# Nanobody variants against a phosphoribosylaminoimidazole synthetase

The target is phosphoribosylaminoimidazole synthetase from Bacillus.

Target sequence: MKVKCITNLGDTFSEGLLKQGYNRDSIINLEIYKEYVVYGISSLDGELDYLILGESEKLPSWYPAELFEVSNPLQPLEWYFADHEQSKATTIEYIWGYKELALNDRHALGLMERVNKDIEIFLKRKAEIDEFEE

Starting nanobody, numbered sequentially along the chain: EVQLVESGGGLVQPGGSLTLSCAASGFPFSYFIMAWYRQAPGKKRELVAGVSGRGRAIYMDSVKGRFTISRDNAKNSVYLQMNSLRAEDTAVYYCAAIPRLTDPGTYWGQGTLVTVSS

This is the structural model for those sequences.
């Protein structure tokens, strides 16, 4: 799945983004009209985010889905879905992605905290997903 | 200016209770994940509990059933109720505000000391 960045400047943010803590002076580490590979999708408090490597980043972060248009909707074949509404280990409600991201409800937090084990899992799956998106 | 001000730390006996509070300002509080981290001497800072804007709470295993995180979005405040305290809970406790994006990054309070000792 690939998405295209349609906004990266704070003065172009929707009222919804401004309410979420972005301001008109914010610069998001994304290039407008550039395509990005999506490594996962999450729902938190009813808001969708994409797991993306921003410009000059080696490790991913969650980015609001509203920053993008979907340019290639085809997901990798071995993606999983998980309903984590009952989980006590994650604040994420729903998640789609590679096996560990979706099915291990501790992996997304470990990856955001830059835990070495979770980084290694991500880098392995990133290589597989990047080959699929070629 | 973002401010996170912790209070409620102190000295307590094992088995006792404390309530930590964090008053937040300078950001749209209801859109941030609020969390408590702690750091004991010589150890890495660790997540204790987190709560989403809609109130979904998570806990580290060693505090489940003893600690309760809550938030009041109308008062821009987050709380940690700590019950059945143990010597291993002794640490500096930090309030954290976690945004959806990496810019501006996680905001941190200055910390409040909790000492569990007889």
């Amino acid at each position: 799945m690939k998405v295209k960045c349609i906004t990266n400047l704070g003065d172009t943010f929707s009222e919804g983004l401004l309410k979420q803590g972005y301001n008109r002076d914010s610069i998001i580490n994304l290039e407008i009209y550039k395509e990005y590979v999506v490594y996962g999708i999450s729902s938190l408090d009813g808001e969708l985010d994409y797991l993306i490597l921003g410009e000059s980043e080696k490790l991913p972060s969650w980015y609001p889905a509203e920053l993008f248009e979907v340019s290639n909707p085809l997901q990798p074949l071995e993606w999983y879905f998980a309903d984590h509404e009952q989980s006590k280990a994650t604040t994420i409600e729903y998640i789609w992605g590679y096996k560990e991201l979706a099915l291990n409800d501790r992996h997304a937090l470990g990856l955001m905290e830059r835990v070495n084990k979770d980084i290694e899992i991500f880098l392995k799956r990133k290589a597989e997903i990047d080959e699929f998106e070629e | 200016e973002v401010q996170l001000v912790e209070s409620g730390g102190g000295l307590v006996q094992p088995g006792g209770s404390l309530t930590l509070s964090c008053a937040a300002s300078g950001f749209p509080f209801s859109y941030f994940i609020m969390a408590w981290y702690r750091q004991a001497p010589g150890k890495k800072r660790e997540l204790v509990a987190g709560v989403s804007g809609r109130g979904r709470a998570i806990y580290m295993d060693s505090v489940k059933g003893r600690f309760t995180i809550s938030r009041d979005n109308a008062k821009n405040s987050v709380y940690l109720q700590m019950n059945s305290l143990r010597a291993e809970d002794t640490a500096v406790y930090y309030c954290a505000a976690i945004p959806r994006l990496t810019d501006p990054g996680t905001y941190w309070g200055q910390g409040t000391l909790v000492t569990v000792s007889s």

All structures and binding outcomes here come from computation rather than measurement.

## The CDR2 and CDR3 loops

Round 1 applies R54G+D103S to the starting binder, the first template. Binder R54 rests against target D45 and shares backbone-mediated hydrogen bonds with it, while binder D103 only grazes target Y22, S26 and I27. The pair is predicted to destabilize binding, so the template stays. The variant cannot be placed reliably on the target. Glycine may loosen the loop that holds D45, but neither replacement is tested alone.

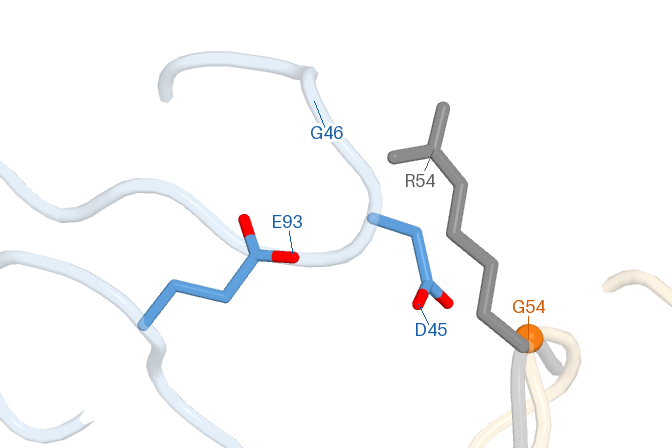
R54G beside target D45, G46 and E93, with the old side chain gray, the new residue orange and the target's residues blue. Throughout, dashed lines are the polar contacts of just the one model drawn; only those that persist from model to model count as bonds in the text.

Round 2 makes P104L in CDR3, where the proline has no lasting contact with the target. This variant is predicted to bind more tightly and becomes the template. L104 lies against target Y22 and S26. Nearby, binder T102 gains hydrogen bonds to the backbone of target W62, and binder D103 gains one to target Y63. The benefit may come from how this version of the loop settles, rather than from a need for leucine itself.

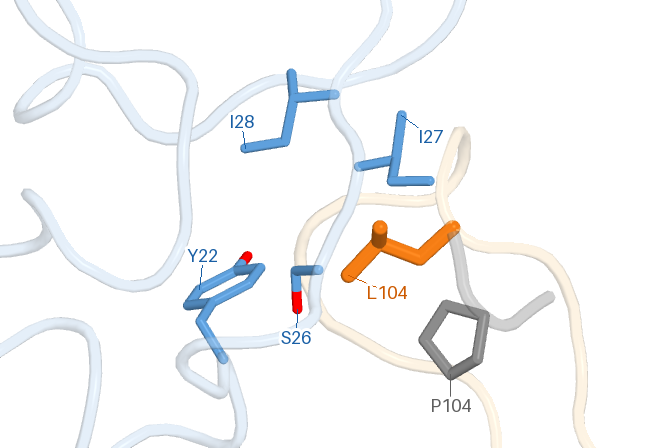
P104L beside target Y22, S26, I27 and I28.

Round 3 tests R100K. This CDR3 arginine forms salt bridges with target E47, D49 and E66, hydrogen-bonds to Q20 and the L48 backbone, and touches P64. Applied to this template, the replacement yields a far looser predicted binder and is dropped. K100 makes only a hydrogen bond to the backbone of target L44, and binder L101 loses its backbone hydrogen bond to target Y22. Lysine keeps the charge, but its single amino group probably cannot serve all the partners that arginine's broad guanidinium group reaches in this template.

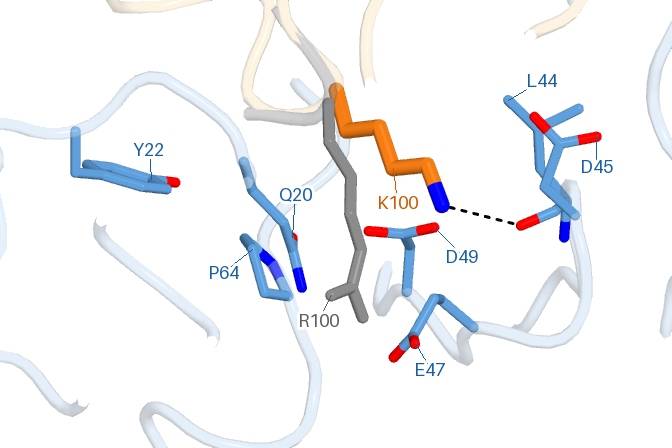
R100K among target Q20, L44, E47, D49 and P64.

Round 4 introduces R54Y in CDR2, replacing the arginine that touches and hydrogen-bonds to target D45. The computed outcome for binding is a large loss, and the template stays. Y54 still touches D45 and bonds to its backbone, but the bond from the binder's own backbone disappears. Binder R56 also loses its bond to target T91, and binder R100 its contacts with target P64 and E66. An uncharged ring probably suits this acidic spot less well than arginine.

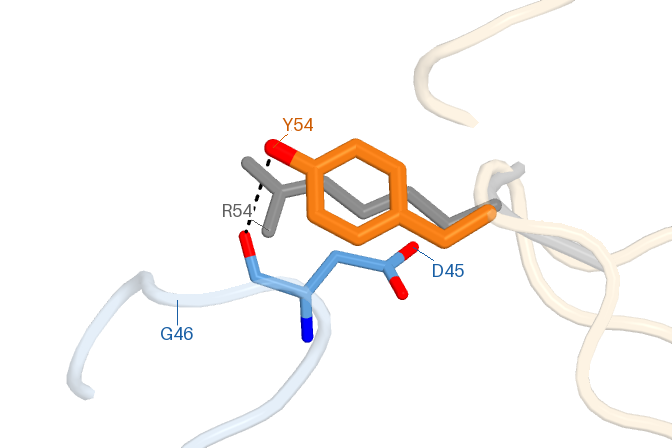
R54Y beside target D45 and G46.

Round 5 combines R56K+L101S. In CDR2, R56 hydrogen-bonds to the backbones of target H84, E85, T90 and T91. In CDR3, L101 nestles among target Y22, I28, Y63 and P64, with its backbone bonded to Y22. The variant is expected to bind better, and both replacements enter the template. K56 bonds to the backbones of target H84, S87 and T90 and leans on T91, while S101 touches only Y22 and P64. Some contacts elsewhere lapse, including the salt bridge from binder R100 to target E47. Lysine may fit the cluster of backbone carbonyls well, but the gain cannot be assigned to either replacement.

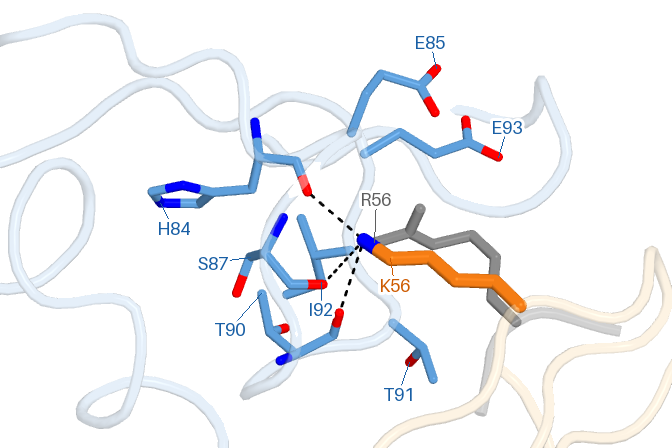
R56K among target H84, E85, S87, T90 and T91.

Round 6 makes I58M, where the CDR2 isoleucine lies along target K88, A89, T90 and T91. With methionine introduced, the prediction is improved binding, and the replacement is kept. M58 covers A89, T90 and T91 but leaves K88, and binder K56 gains contact with target E85. A flexible, unbranched side chain may follow this target loop more comfortably.

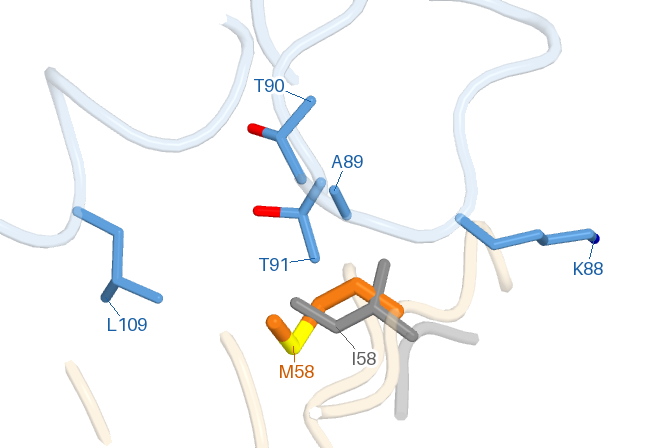
I58M beside target K88, A89, T90 and T91.

## The CDR1 contact with a target helix

Round 7 tests P28Y, at a proline that touches K19 in a target helix. The computed verdict is stabilizing for binding, and Y28 joins the template. The tyrosine also touches K19, while binder Y31 regains contact with target Q20 and binder Y37 sits less closely against target E113. The ring may offer the lysine more surface, though the contacts do not clearly explain the gain.

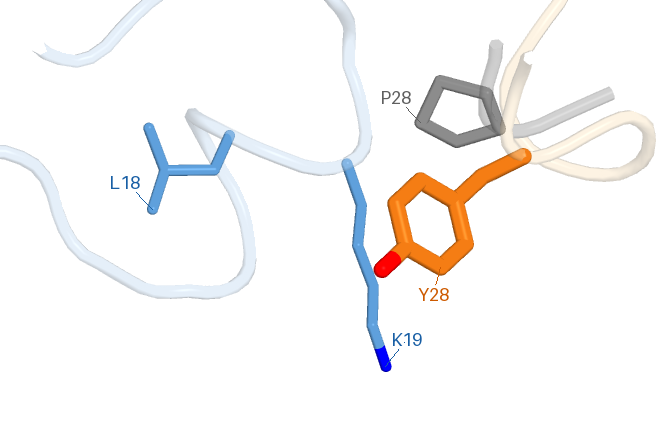
P28Y beside target L18 and K19.

## Small side chains in CDR3 and CDR2

Round 8 makes S101I, where the serine touches target Y22 and P64. This variant is predicted to bind more loosely, so serine stays. I101 keeps both contacts and adds target Y63, while binder R100 leaves target L44 and regains its salt bridge with E47. These contacts do not explain the loss, although extra bulk might strain the loop.

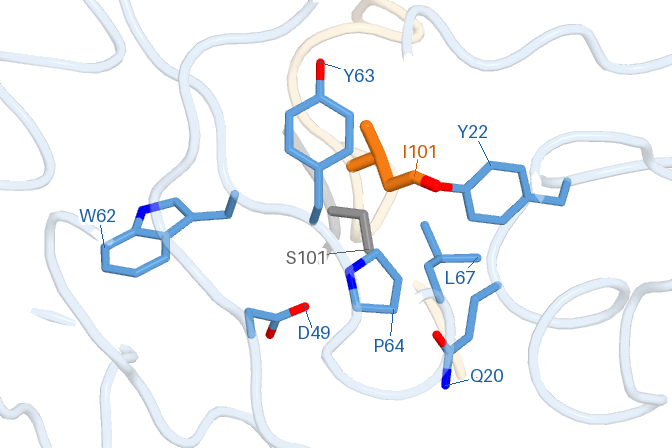
S101I among target Y22, W62, Y63 and P64.

Round 9 introduces A57L at a CDR2 alanine that just brushes target S87, K88 and T90. The replacement yields a binder modelled as about equal to the template and is not kept. Leucine brushes the same residues, and binder K56 adds contact with target E93. The side chain at 57 probably contributes little to the interface.

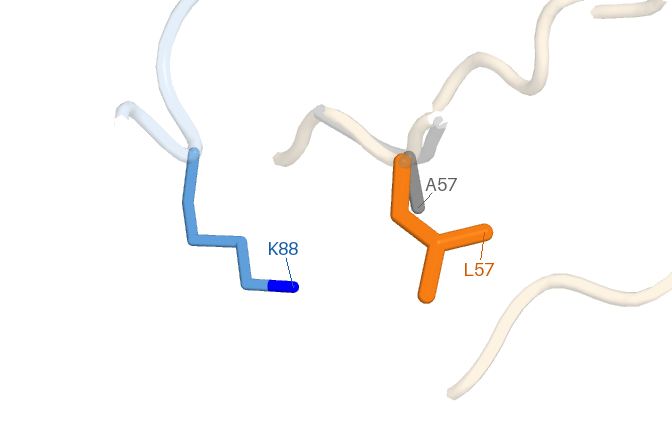
A57L beside target K88.

## The acidic patch and the K88 backbone

Round 10 tests R100T. In the present template, R100 hydrogen-bonds to target Q20, lies against L44, E47 and D49, and forms a salt bridge with D49. The predicted outcome for binding is a large loss, and arginine stays. No dependable model of the complex emerges. Threonine presumably lacks both the reach and the charge to engage this acidic patch.

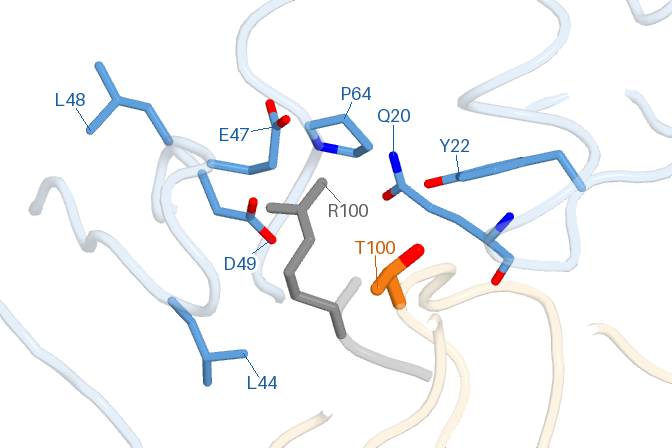
R100T laid onto the template's pose, near target Q20, L44, E47 and D49.

Round 11 repeats R100K on this template, with arginine contacting target Q20, L44, E47 and D49. Here the variant is expected to bind about the same, and the template is unchanged. K100 touches only L44, yet it keeps a positive charge near the acidic residues. Arginine's network is smaller now than in round 3, which may explain why lysine can stand in.

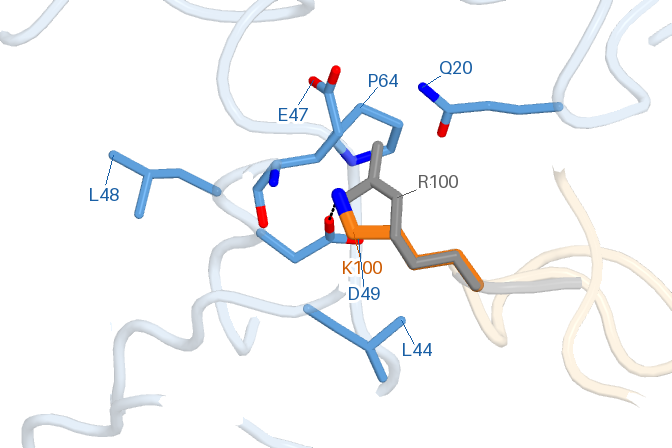
R100K among target Q20, L44, E47 and D49.

Round 12 makes R100A, replacing the same arginine that pairs with target D49. With alanine introduced, predicted binding is severely impaired, and the replacement is discarded. The binder's placement becomes uncertain. As with threonine, a short neutral side chain probably leaves the acidic patch without a partner.

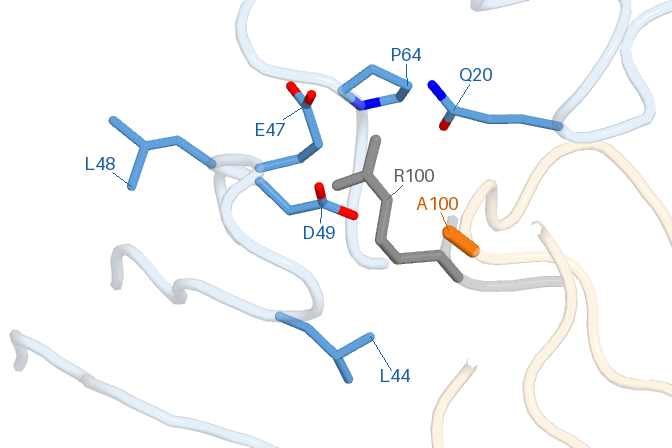
R100A laid onto the template's pose, near target Q20, E47 and D49.

Round 13 tests Y59W in CDR2, where the tyrosine's backbone hydrogen-bonds to that of target K88. The computed verdict is neutral for binding, so tyrosine stays. W59 preserves the bond and also rests against K88. The useful interaction probably belongs to the main chain, which either aromatic residue supplies.

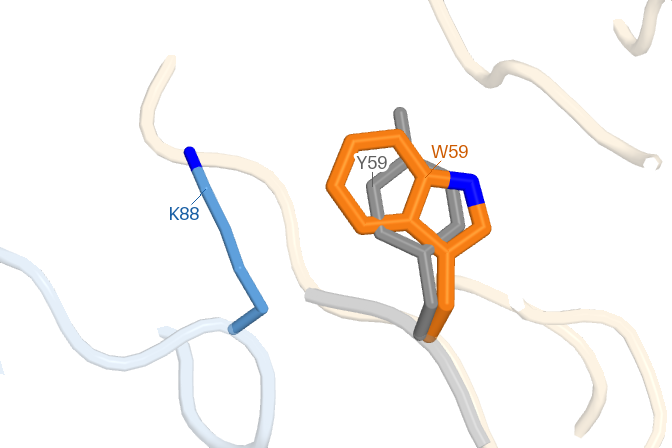
Y59W beside target K88.

Round 14 introduces R100D at the arginine facing target Q20, L44, E47 and D49. This variant is predicted to bind far more loosely and is set aside. Its contacts cannot be modelled with confidence, but a carboxylate here would likely be repelled by E47 and D49.

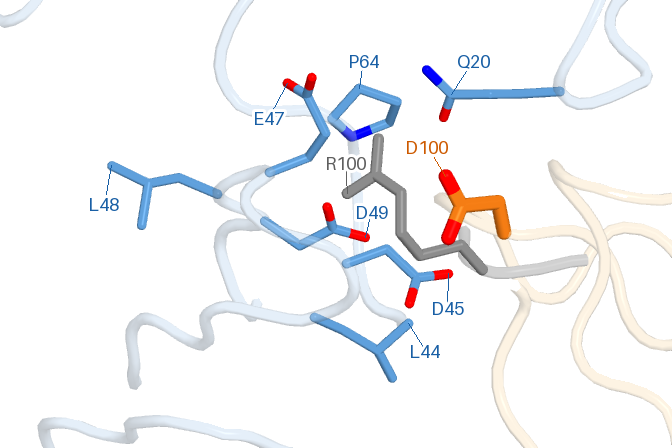
R100D laid onto the template's pose, near target D45, E47 and D49.

## The target loops around Y22 and T91

Round 15 makes L104P, restoring the starting residue where leucine now touches target G21 and Y22. Applied to this template, it yields roughly equivalent predicted binding, and leucine is retained. Proline only skims target G21, N23 and S26, while binder R100 shifts to hydrogen-bond with the backbones of target Q20 and L44. These bonds may compensate. The advantage of leucine in round 2 therefore seems to depend on the surrounding sequence.

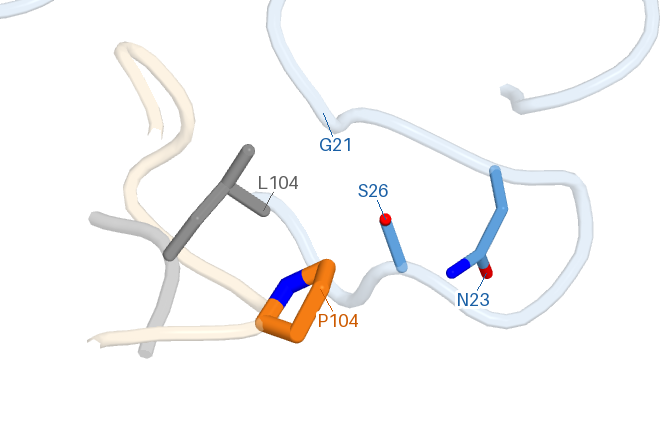
L104P near target G21, N23 and S26, with the old binder laid onto the new pose.

Round 16 combines G50L+L104F. Binder G50, in CDR2, scarcely reaches target T91, and binder L104 touches target G21 and Y22. The computed outcome for binding is a large loss, and neither replacement is kept. L50 meets T91, F104 lies against Y22 and S26, and binder R100 trades its hydrogen bond to target Q20 for bonds to the L44 and E47 backbones. Added bulk may shift the binder's seating, but either replacement could be responsible.

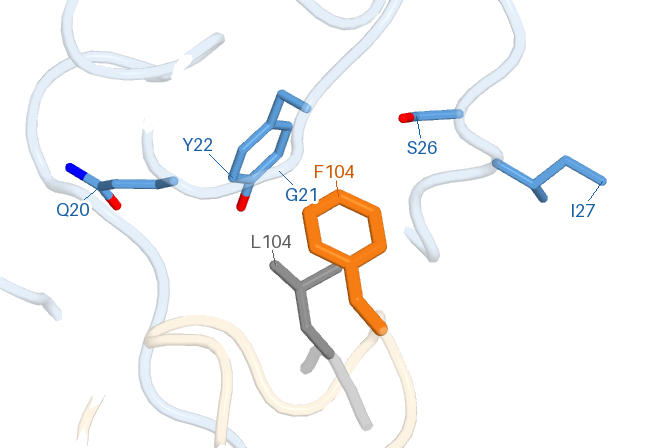
L104F beside target G21, Y22 and S26.

## What the target wants from a binder

The best design of the series carries P28Y+R56K+I58M+L101S+P104L. It is predicted to bind far better than the start, and its interface is modelled with confidence.

Final sequence: EVQLVESGGGLVQPGGSLTLSCAASGFYFSYFIMAWYRQAPGKKRELVAGVSGRGKAMYMDSVKGRFTISRDNAKNSVYLQMNSLRAEDTAVYYCAAIPRSTDLGTYWGQGTLVTVSS

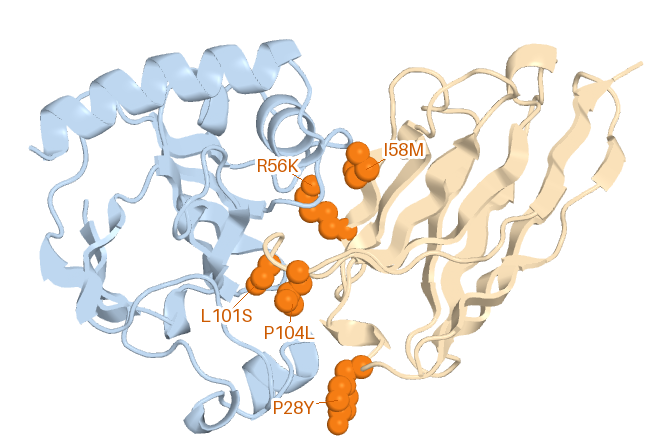
The whole final complex, with the target pale blue, the binder pale orange and the side chains that differ from the start as orange spheres.

The predictions most clearly favor a long, positive side chain at binder position 100, facing target E47 and D49. Arginine is the safer choice, since lysine matches it in only one of two settings. In CDR2 they favor arginine at 54 against target D45 and flexible methionine at 58 along target A89 to T91. Lysine at 56, bonding to the target backbone, is favored together with a small serine at 101. Tyrosine is preferred to proline at 28, beside target K19, while leucine at 104, beside target Y22, helps depending on context.

The predictions advise against short neutral or acidic residues at binder position 100, tyrosine at 54 and isoleucine at 101, as well as the pairs R54G+D103S and G50L+L104F. The larger side chains tried at 57 and 59 are tolerated but bring no predicted gain.